# Side-chain replacements in a 68-residue minibinder against a rice UspA domain-containing protein

Target, UspA domain-containing protein from *Oryza sativa* subsp. *japonica*: MAGEGGAEEEKVYVAVGGEPERCLPTLRWALSYTPAGSTLVLLYVHRPDAMIPIFTGARVPVCVLKDEVINVHRQKERSIVQERLRIFTAECESKQVHTEVIIAENDSIGLGIVKLIEEHKIGTLIMGAGYYGQTS

Starting minibinder: SLKFRPKPLGGGGIILIISSKGSPEELLKGIKKFAEIAKKVKNAEDMTEEELEEFLEENLEALEEEEE

Predicted complex (target, then binder):
Amino acid sequence: MAGEGGAEEEKVYVAVGGEPERCLPTLRWALSYTPAGSTLVLLYVHRPDAMIPIFTGARVPVCVLKDEVINVHRQKERSIVQERLRIFTAECESKQVHTEVIIAENDSIGLGIVKLIEEHKIGTLIMGAGYYGQTS
Amino acid sequence: SLKFRPKPLGGGGIILIISSKGSPEELLKGIKKFAEIAKKVKNAEDMTEEELEEFLEENLEALEEEEE
Repeated sequence: MAGEGGAEEEKVYVAVGGEPERCLPTLRWALSYTPAGSTLVLLYVHRPDAMIPIFTGARVPVCVLKDEVINVHRQKERSIVQERLRIFTAECESKQVHTEVIIAENDSIGLGIVKLIEEHKIGTLIMGAGYYGQTS
Repeated sequence: SLKFRPKPLGGGGIILIISSKGSPEELLKGIKKFAEIAKKVKNAEDMTEEELEEFLEENLEALEEEEE
């Protein structure tokens, strides 16, 4: 128990919950920042879309849609998240850095990040400007 | 004490390193402040990395000083 506590203090956490073009520079910086022997933990906070496009192209609030329509869109969202995570983990493997992944959902990215900091007792977190700025 | 350490990325981005010693409310305020600063940086695309680093340090050092 005591030895494991010390190992957890050496983990580095990086938030990568966005498009690869915007998140890979942040991830690469985090990889270069991570000391040898430390683990880099990828945090992905997914914000479910509040406005969903319908077949006409119009975007409507989730609260006016039937569950079936919402669930189809959520499946598309999850597929995108998994594709992005594959890209990010491949980058980490190419640098031979031990990685872990934590996925969370929250309607507010900032609150999602804070909640993860508390839940996982995160000491150091790296995040890029583009990640948070997408969610006012 | 709450610590935020901004760093420029190559290619015109910025990152924030967050120390977890703050309360949840302080952490959220810092993250929101970072988002505001990031908007200003995005609108000033012609800054050099040196100018960006100085701008970020000035704006976030003031936040750290308020945490006394």

The target belongs to the universal stress protein family; the sequence shown may be one domain of it. All structures and effects below are computed, not measured, and real binding may differ.

In the starting model, the binder's second strand (Ile14 to Ile18) ran beside the target strand Thr124 to Gly128, joined by backbone hydrogen bonds. Binder Lys7, Leu9, Ile15 and Ile17 lay against the target helix carrying Pro25, Thr26 and Trp29. The binder's first helix, from Pro24 to Ala38, covered target residues Gly110 to Glu118 and reached Met127, Gly128, Ala129 and Tyr132. Most of these contacts were nonpolar.

Each variant was compared with the baseline, the best design so far, and replaced it only if predicted to bind better.

## 1. Leu16 to Lys with Lys32 to Asn

Leu16, in the second strand, shared a backbone hydrogen bond with target Met127. Lys32, on the first helix, had no steady target contact. The paired replacements were predicted to impair binding, so the starting design remained the baseline. The model gave no reliable placement for either new residue. A likely factor is the charge that Lys16 brought to a largely nonpolar strand.

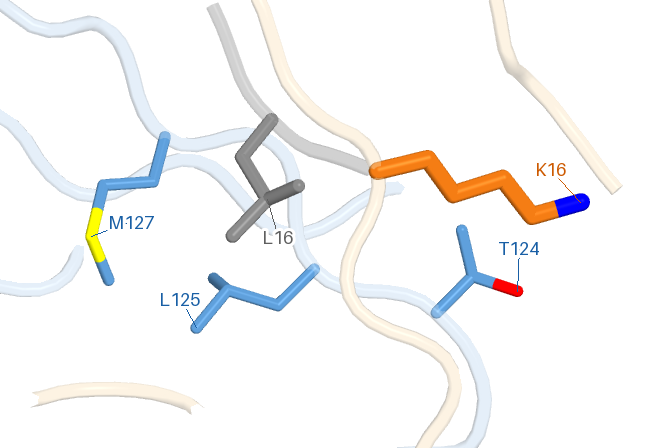
Close-up of Leu16 to Lys, with the old side chain in gray, the new one in orange and target residues Thr124, Leu125 and Met127 in blue. Here and below, any dashes link polar atoms that lie close in one sampled model; the text follows the consensus of the predictions, so the two can differ.

## 2. Leu27 to His with Phe34 to Trp

Both residues sat on the first helix: Leu27 against target Ile117, Phe34 against target Gly128 and Ala129. This variant, too, was predicted to impair binding, and the baseline stood. Neither new contact could be read with confidence. Histidine is more polar than leucine and tryptophan bulkier than phenylalanine; either change may have contributed.

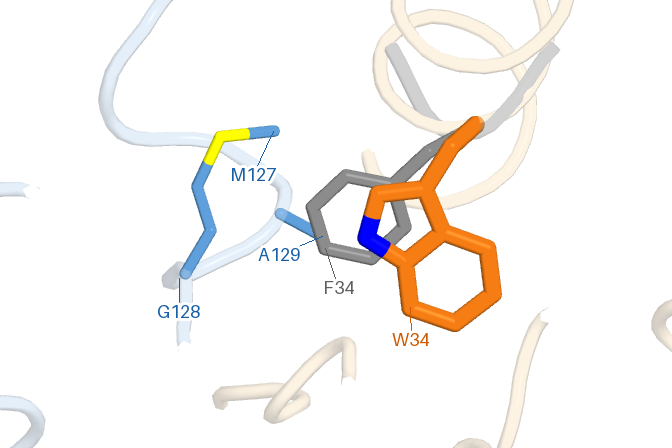
Close-up of Phe34 to Trp beside target residues Met127, Gly128 and Ala129.

## 3. Leu27 to Val with Glu45 to Pro

Leu27 again started against target Ile117, while Glu45, in a loop, had no steady target contact. Together the replacements were predicted to improve binding, and the variant became the baseline. Val27 packed against target Val114, and Pro45 remained without contact. Elsewhere, Lys7 lost its contact with Trp29 and Ile18 its contact with Met127. The smaller Val27 may have fitted the helix surface better, but Pro45 could also have contributed.

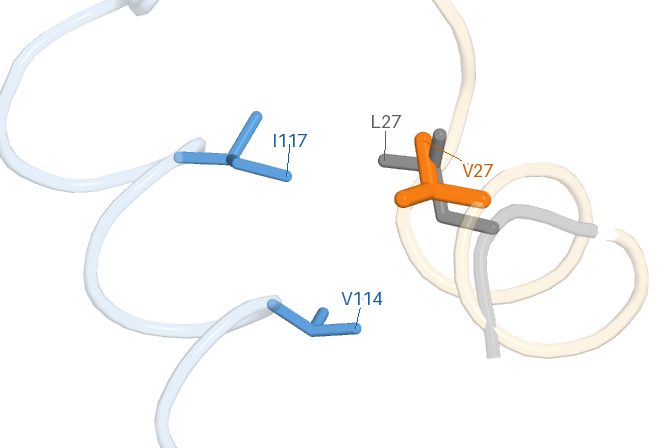
Close-up of Leu27 to Val with target residues Val114 and Ile117.

## 4. Arg5 to Ile with Leu16 to Gln

In the new baseline, Leu16 packed on target Met127 as well as bonding to its backbone. Arg5, in the first strand, only grazed target Tyr33. The double replacement was predicted to impair binding and was not kept. No dependable contacts emerged for Ile5 or Gln16. Polar glutamine was probably a poorer partner than leucine for Met127, although Ile5 cannot be ruled out as a cause.

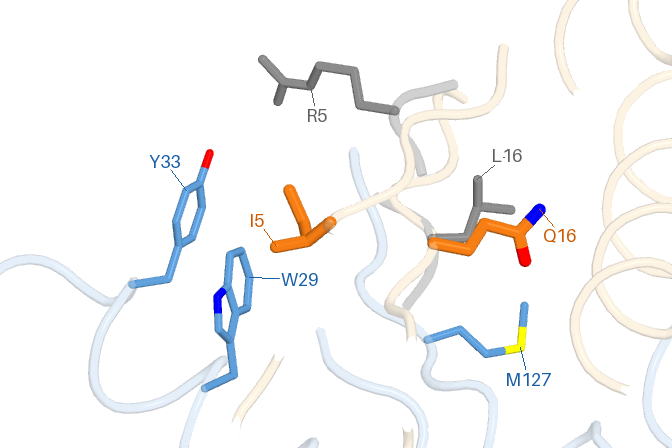
Close-up of Leu16 to Gln and Arg5 to Ile, with target residues Trp29, Tyr33 and Met127.

## 5. Leu28 to Phe with Ala38 to Leu

Leu28 rested on target Gly110 and Val114, and Ala38, further along the same helix, on target Ala129. Binding was predicted to be greatly impaired, leaving the baseline unchanged. The arrangement of both new side chains was uncertain. Both were larger than the originals, so crowding between helix and target is a plausible explanation.

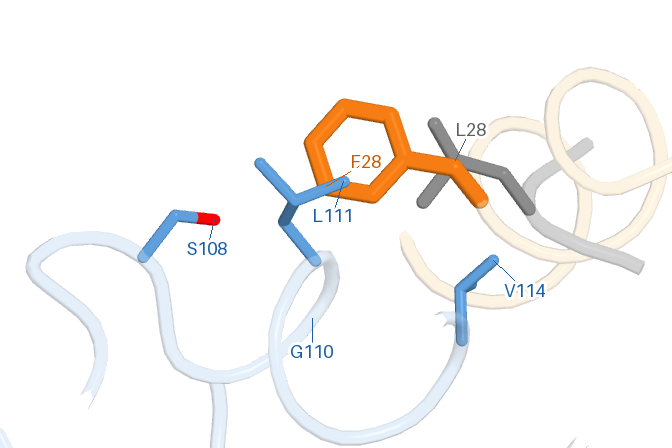
Close-up of Leu28 to Phe with target residues Ser108, Gly110, Leu111 and Val114.

## 6. Leu16 to Phe

Leu16 was replaced alone, starting from its packing and backbone hydrogen bond with target Met127. The replacement was predicted to impair binding, and the baseline was retained. Phe16 kept the backbone bond but lost the side-chain packing, while neighboring Ile15 gained contact with target Ile126. The bulky ring seems to have suited the space beside Met127 less well than leucine.

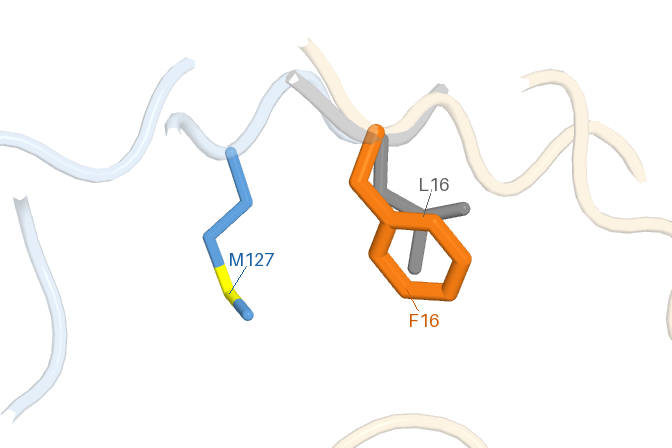
Close-up of Leu16 to Phe with target residue Met127.

## 7. Leu9 to Phe

Leu9, in the first strand, packed against target Pro25 and Trp29. Its replacement was predicted to impair binding, so Leu9 stayed. Phe9 touched the same two residues, and the contacts therefore do not explain the loss. The larger aromatic ring may simply have fitted less comfortably.

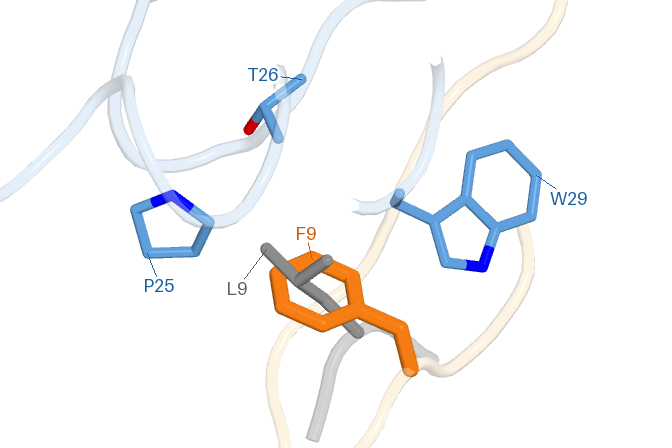
Close-up of Leu9 to Phe with target residues Pro25, Thr26 and Trp29.

## 8. Ser20 to Ala

Ser20, in the loop after the second strand, shared a backbone hydrogen bond with target Gly123. The replacement was predicted to leave binding about the same, and the baseline was not changed. Ala20 kept the bond. This is consistent with a contact made by the backbone, which does not depend on the serine hydroxyl.

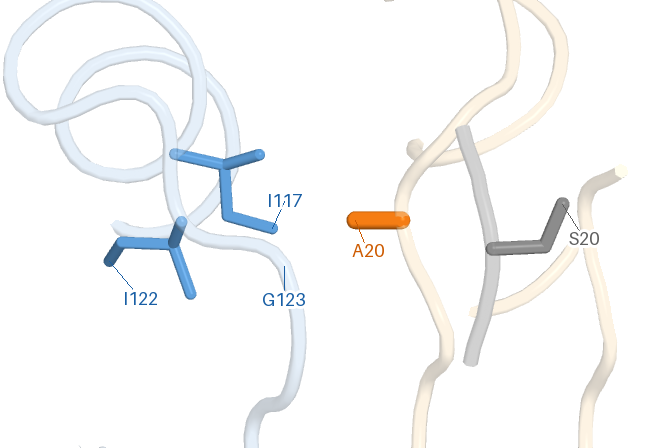
Close-up of Ser20 to Ala, the old binder laid onto the new pose, with target residues Ile117, Ile122 and Gly123.

## 9. Ile31 to Met

Ile31, midway along the first helix, packed against target Ile113 and Met127. This single replacement was predicted to improve binding greatly, and it was carried forward in a new baseline. Met31 kept both contacts and added target Gly110 and Tyr132. Its longer, flexible, nonpolar side chain probably allowed the wider reach.

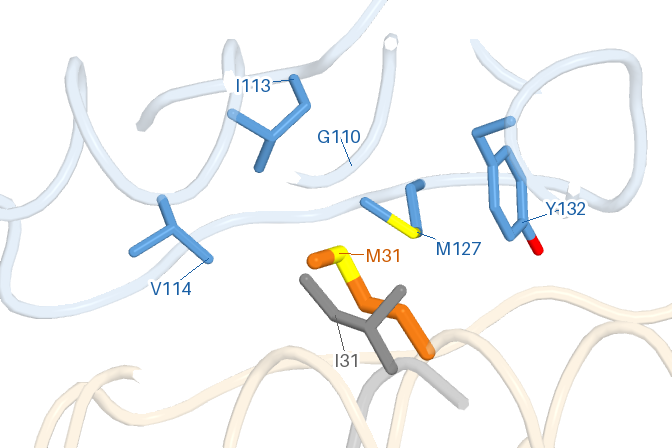
Close-up of Ile31 to Met with target residues Gly110, Ile113, Val114, Met127 and Tyr132.

## 10. Ile14 to Thr with Ala35 to Ser

Ile14, at the start of the second strand, lightly touched target Gly128 and Ala129. Ala35, on the first helix, made similarly slight contact with target Tyr132 and Gly133. The pair was predicted to impair binding greatly, and neither replacement was kept. Their contacts could not be assigned reliably. Both introduced a hydroxyl group, perhaps unfavorable in nonpolar surroundings, but their separate effects are unknown.

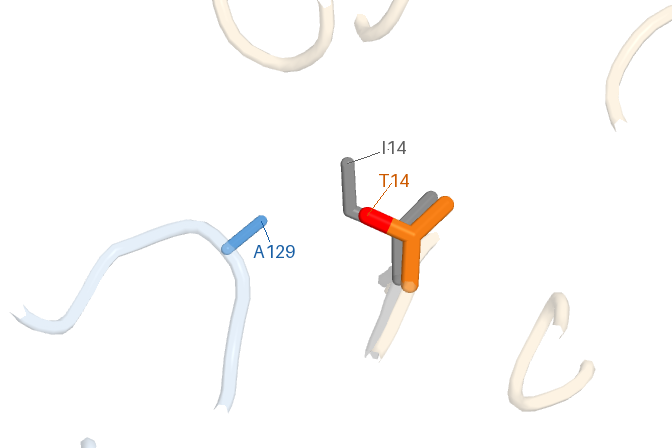
Close-up of Ile14 to Thr with target residue Ala129.

## 11. Ile14 to Leu with Ile15 to Arg

Ile14 had the same light contacts as before, while Ile15 packed against target Thr26 and Trp29. A large impairment of binding was predicted, and the baseline held. Neither new side chain had a trustworthy placement. The positive charge of Arg15 beside a mainly nonpolar patch is the likelier problem, though Leu14 was not tested separately.

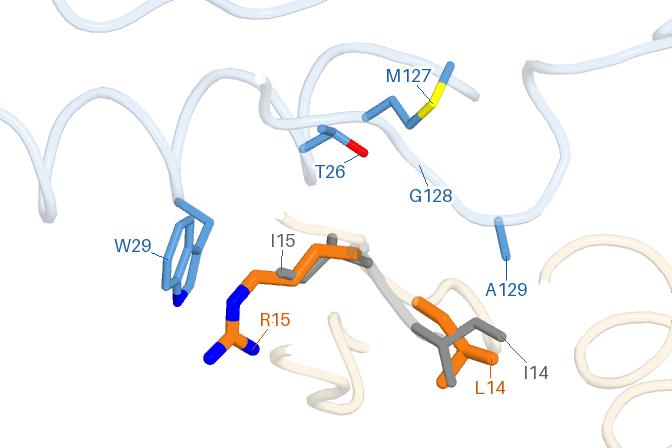
Close-up of Ile15 to Arg and Ile14 to Leu, with target residues Thr26, Trp29, Met127, Gly128 and Ala129.

## 12. Ile15 to Leu with Ile17 to Met

Both second-strand residues packed on target Trp29, and Ile15 also touched Thr26. Their joint replacement was predicted to impair binding and was set aside. Leu15 met target Trp29 and Ile126, losing Thr26; Met17 met Trp29 and Tyr33. Since contacts were gained as well as lost, they do not account for the result.

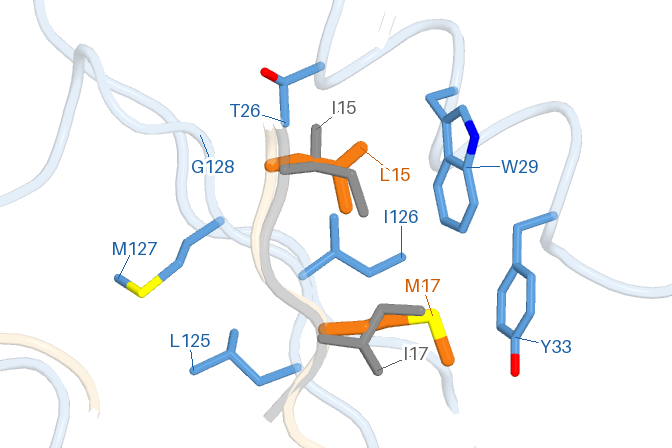
Close-up of Ile17 to Met and Ile15 to Leu, with target residues Thr26, Trp29, Tyr33, Leu125, Ile126, Met127 and Gly128.

## 13. Val27 to Leu with Glu49 to Met

Val27 packed against target Val114. Glu49, on the second helix, had no steady target contact. The variant was predicted to impair binding, and Val27 and Glu49 were retained. Leu27 touched both Val114 and Ile117, whereas Met49 touched nothing steadily. The extra contact did not bring a predicted gain, and the contacts offer no clear reason.

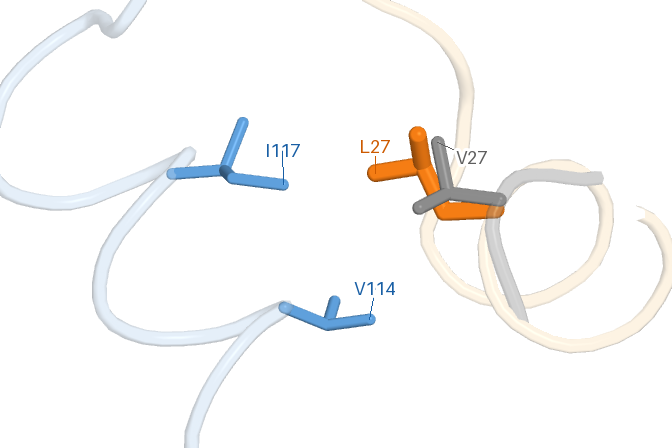
Close-up of Val27 to Leu with target residues Val114 and Ile117.

## 14. Pro24 to Ala with Lys33 to Arg

Pro24, near the start of the first helix, packed against target Val114, while Lys33 had no steady target contact. Together, the replacements were predicted to impair binding greatly, and the baseline remained in place. Ala24 still touched Val114, and Arg33 made no steady contact. Alanine offers less nonpolar surface than proline, but the contacts do not explain so large an effect.

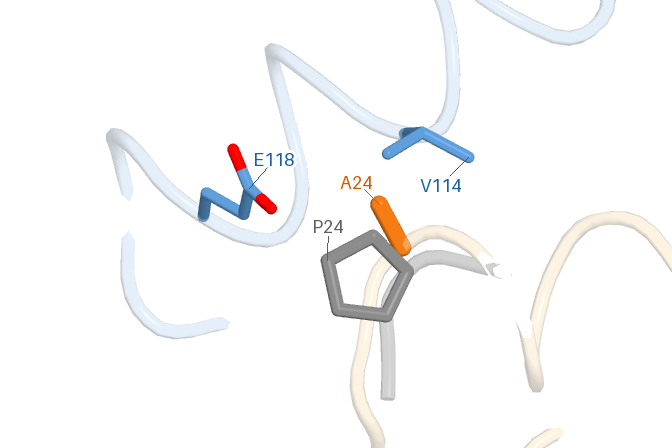
Close-up of Pro24 to Ala with target residues Val114 and Glu118.

## 15. Ile15 to Val with Ser20 to Gly

Ile15 packed against target Thr26 and Trp29, and Ser20 shared its backbone hydrogen bond with target Gly123. The pair was predicted to improve binding and formed the next baseline. Val15 and Gly20 preserved all of these contacts. Slightly less bulk at position 15 may have eased the fit, but the gain cannot be assigned to either replacement.

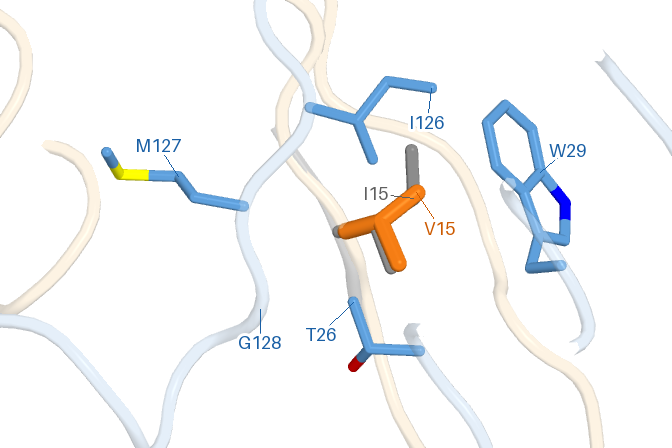
Close-up of Ile15 to Val with target residues Thr26, Trp29, Ile126, Met127 and Gly128.

## 16. Val15 to Trp with Ser19 to Thr

Val15 packed against target Thr26 and Trp29; Ser19, at the end of the second strand, had only slight contact with target Gly123 and Thr124. Replacing both was predicted to impair binding greatly, so the baseline was kept. The model was unsure of the new contacts. Tryptophan is far larger than valine and may have been too bulky here.

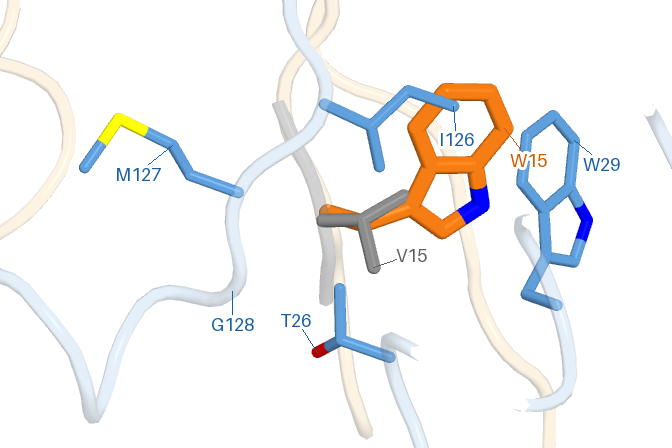
Close-up of Val15 to Trp with target residues Thr26, Trp29, Ile126, Met127 and Gly128.

## 17. Leu9 to Ala with Ala35 to Met

Leu9 packed against target Pro25, Thr26 and Trp29, and Ala35 against target Tyr132. Binding was predicted to be about the same, and the baseline was not replaced. Ala9 kept only Trp29, while Met35 touched Ala129 and Tyr132. Pro8 gained a backbone hydrogen bond to Trp29, and Ala38 lost its contact with Ala129. Less nonpolar surface at position 9 may have been offset by more at position 35.

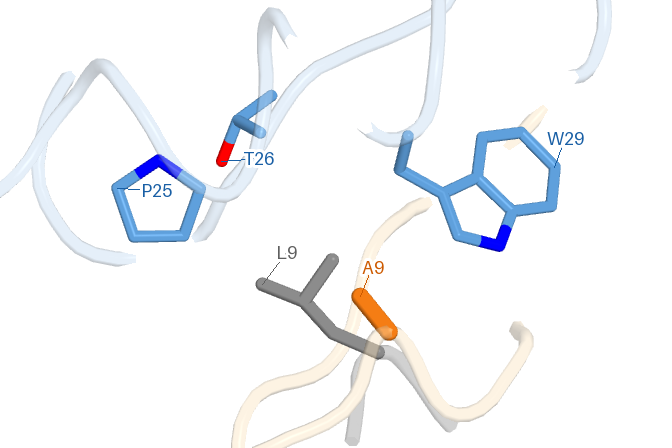
Close-up of Leu9 to Ala with target residues Pro25, Thr26 and Trp29.

## Final design

The baseline set by variant 15 was the final design. It carried Val15, Gly20, Val27, Met31 and Pro45, and was predicted to bind far better than the starting design.

Final minibinder: SLKFRPKPLGGGGIVLIISGKGSPEEVLKGMKKFAEIAKKVKNAPDMTEEELEEFLEENLEALEEEEE

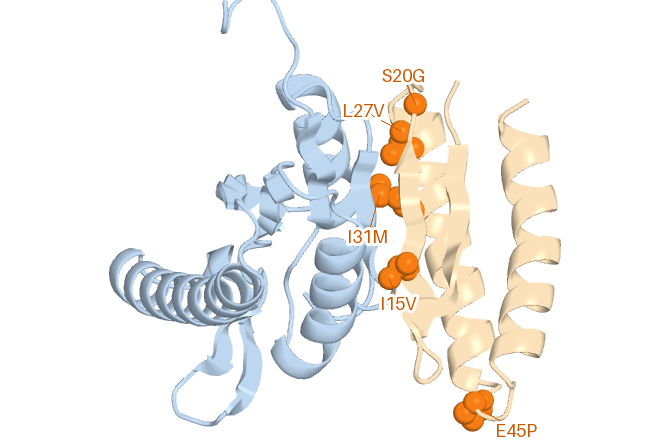
The whole final complex, with the target in pale blue, the binder in pale orange and the side chains that differ from the start as orange spheres.

## What this target wants from a binder

The predictions favor a nonpolar binder surface of closely fitted side chains. The clearest evidence comes from single replacements. At position 31, methionine was preferred to isoleucine, reaching target Gly110, Ile113 and Met127 in the final model. At position 16, leucine was preferred to phenylalanine beside Met127; lysine and glutamine also fared worse there, though in pairs. At position 9, leucine was preferred to phenylalanine against Pro25 and Trp29, while alanine was tolerated alongside Met35.

Other preferences are less certain because replacements came together. Small, branched valine was favored at position 15, facing Thr26 and Trp29, and at position 27, facing Val114. Ile14, Ile17, Pro24, Leu28, Phe34 and Ala38 are best kept, since every pair that altered them was predicted to do worse. At position 35, serine appeared in a poor pair and methionine in a neutral one. Position 20 needs mainly its backbone bond to Gly123: alanine made no difference, and glycine was part of a favorable pair.

The predictions advise against charge at positions 15 and 16, and against large aromatic side chains at 9, 15 and 16. They also caution against counting contacts: several variants kept or gained them and were still predicted to bind less well.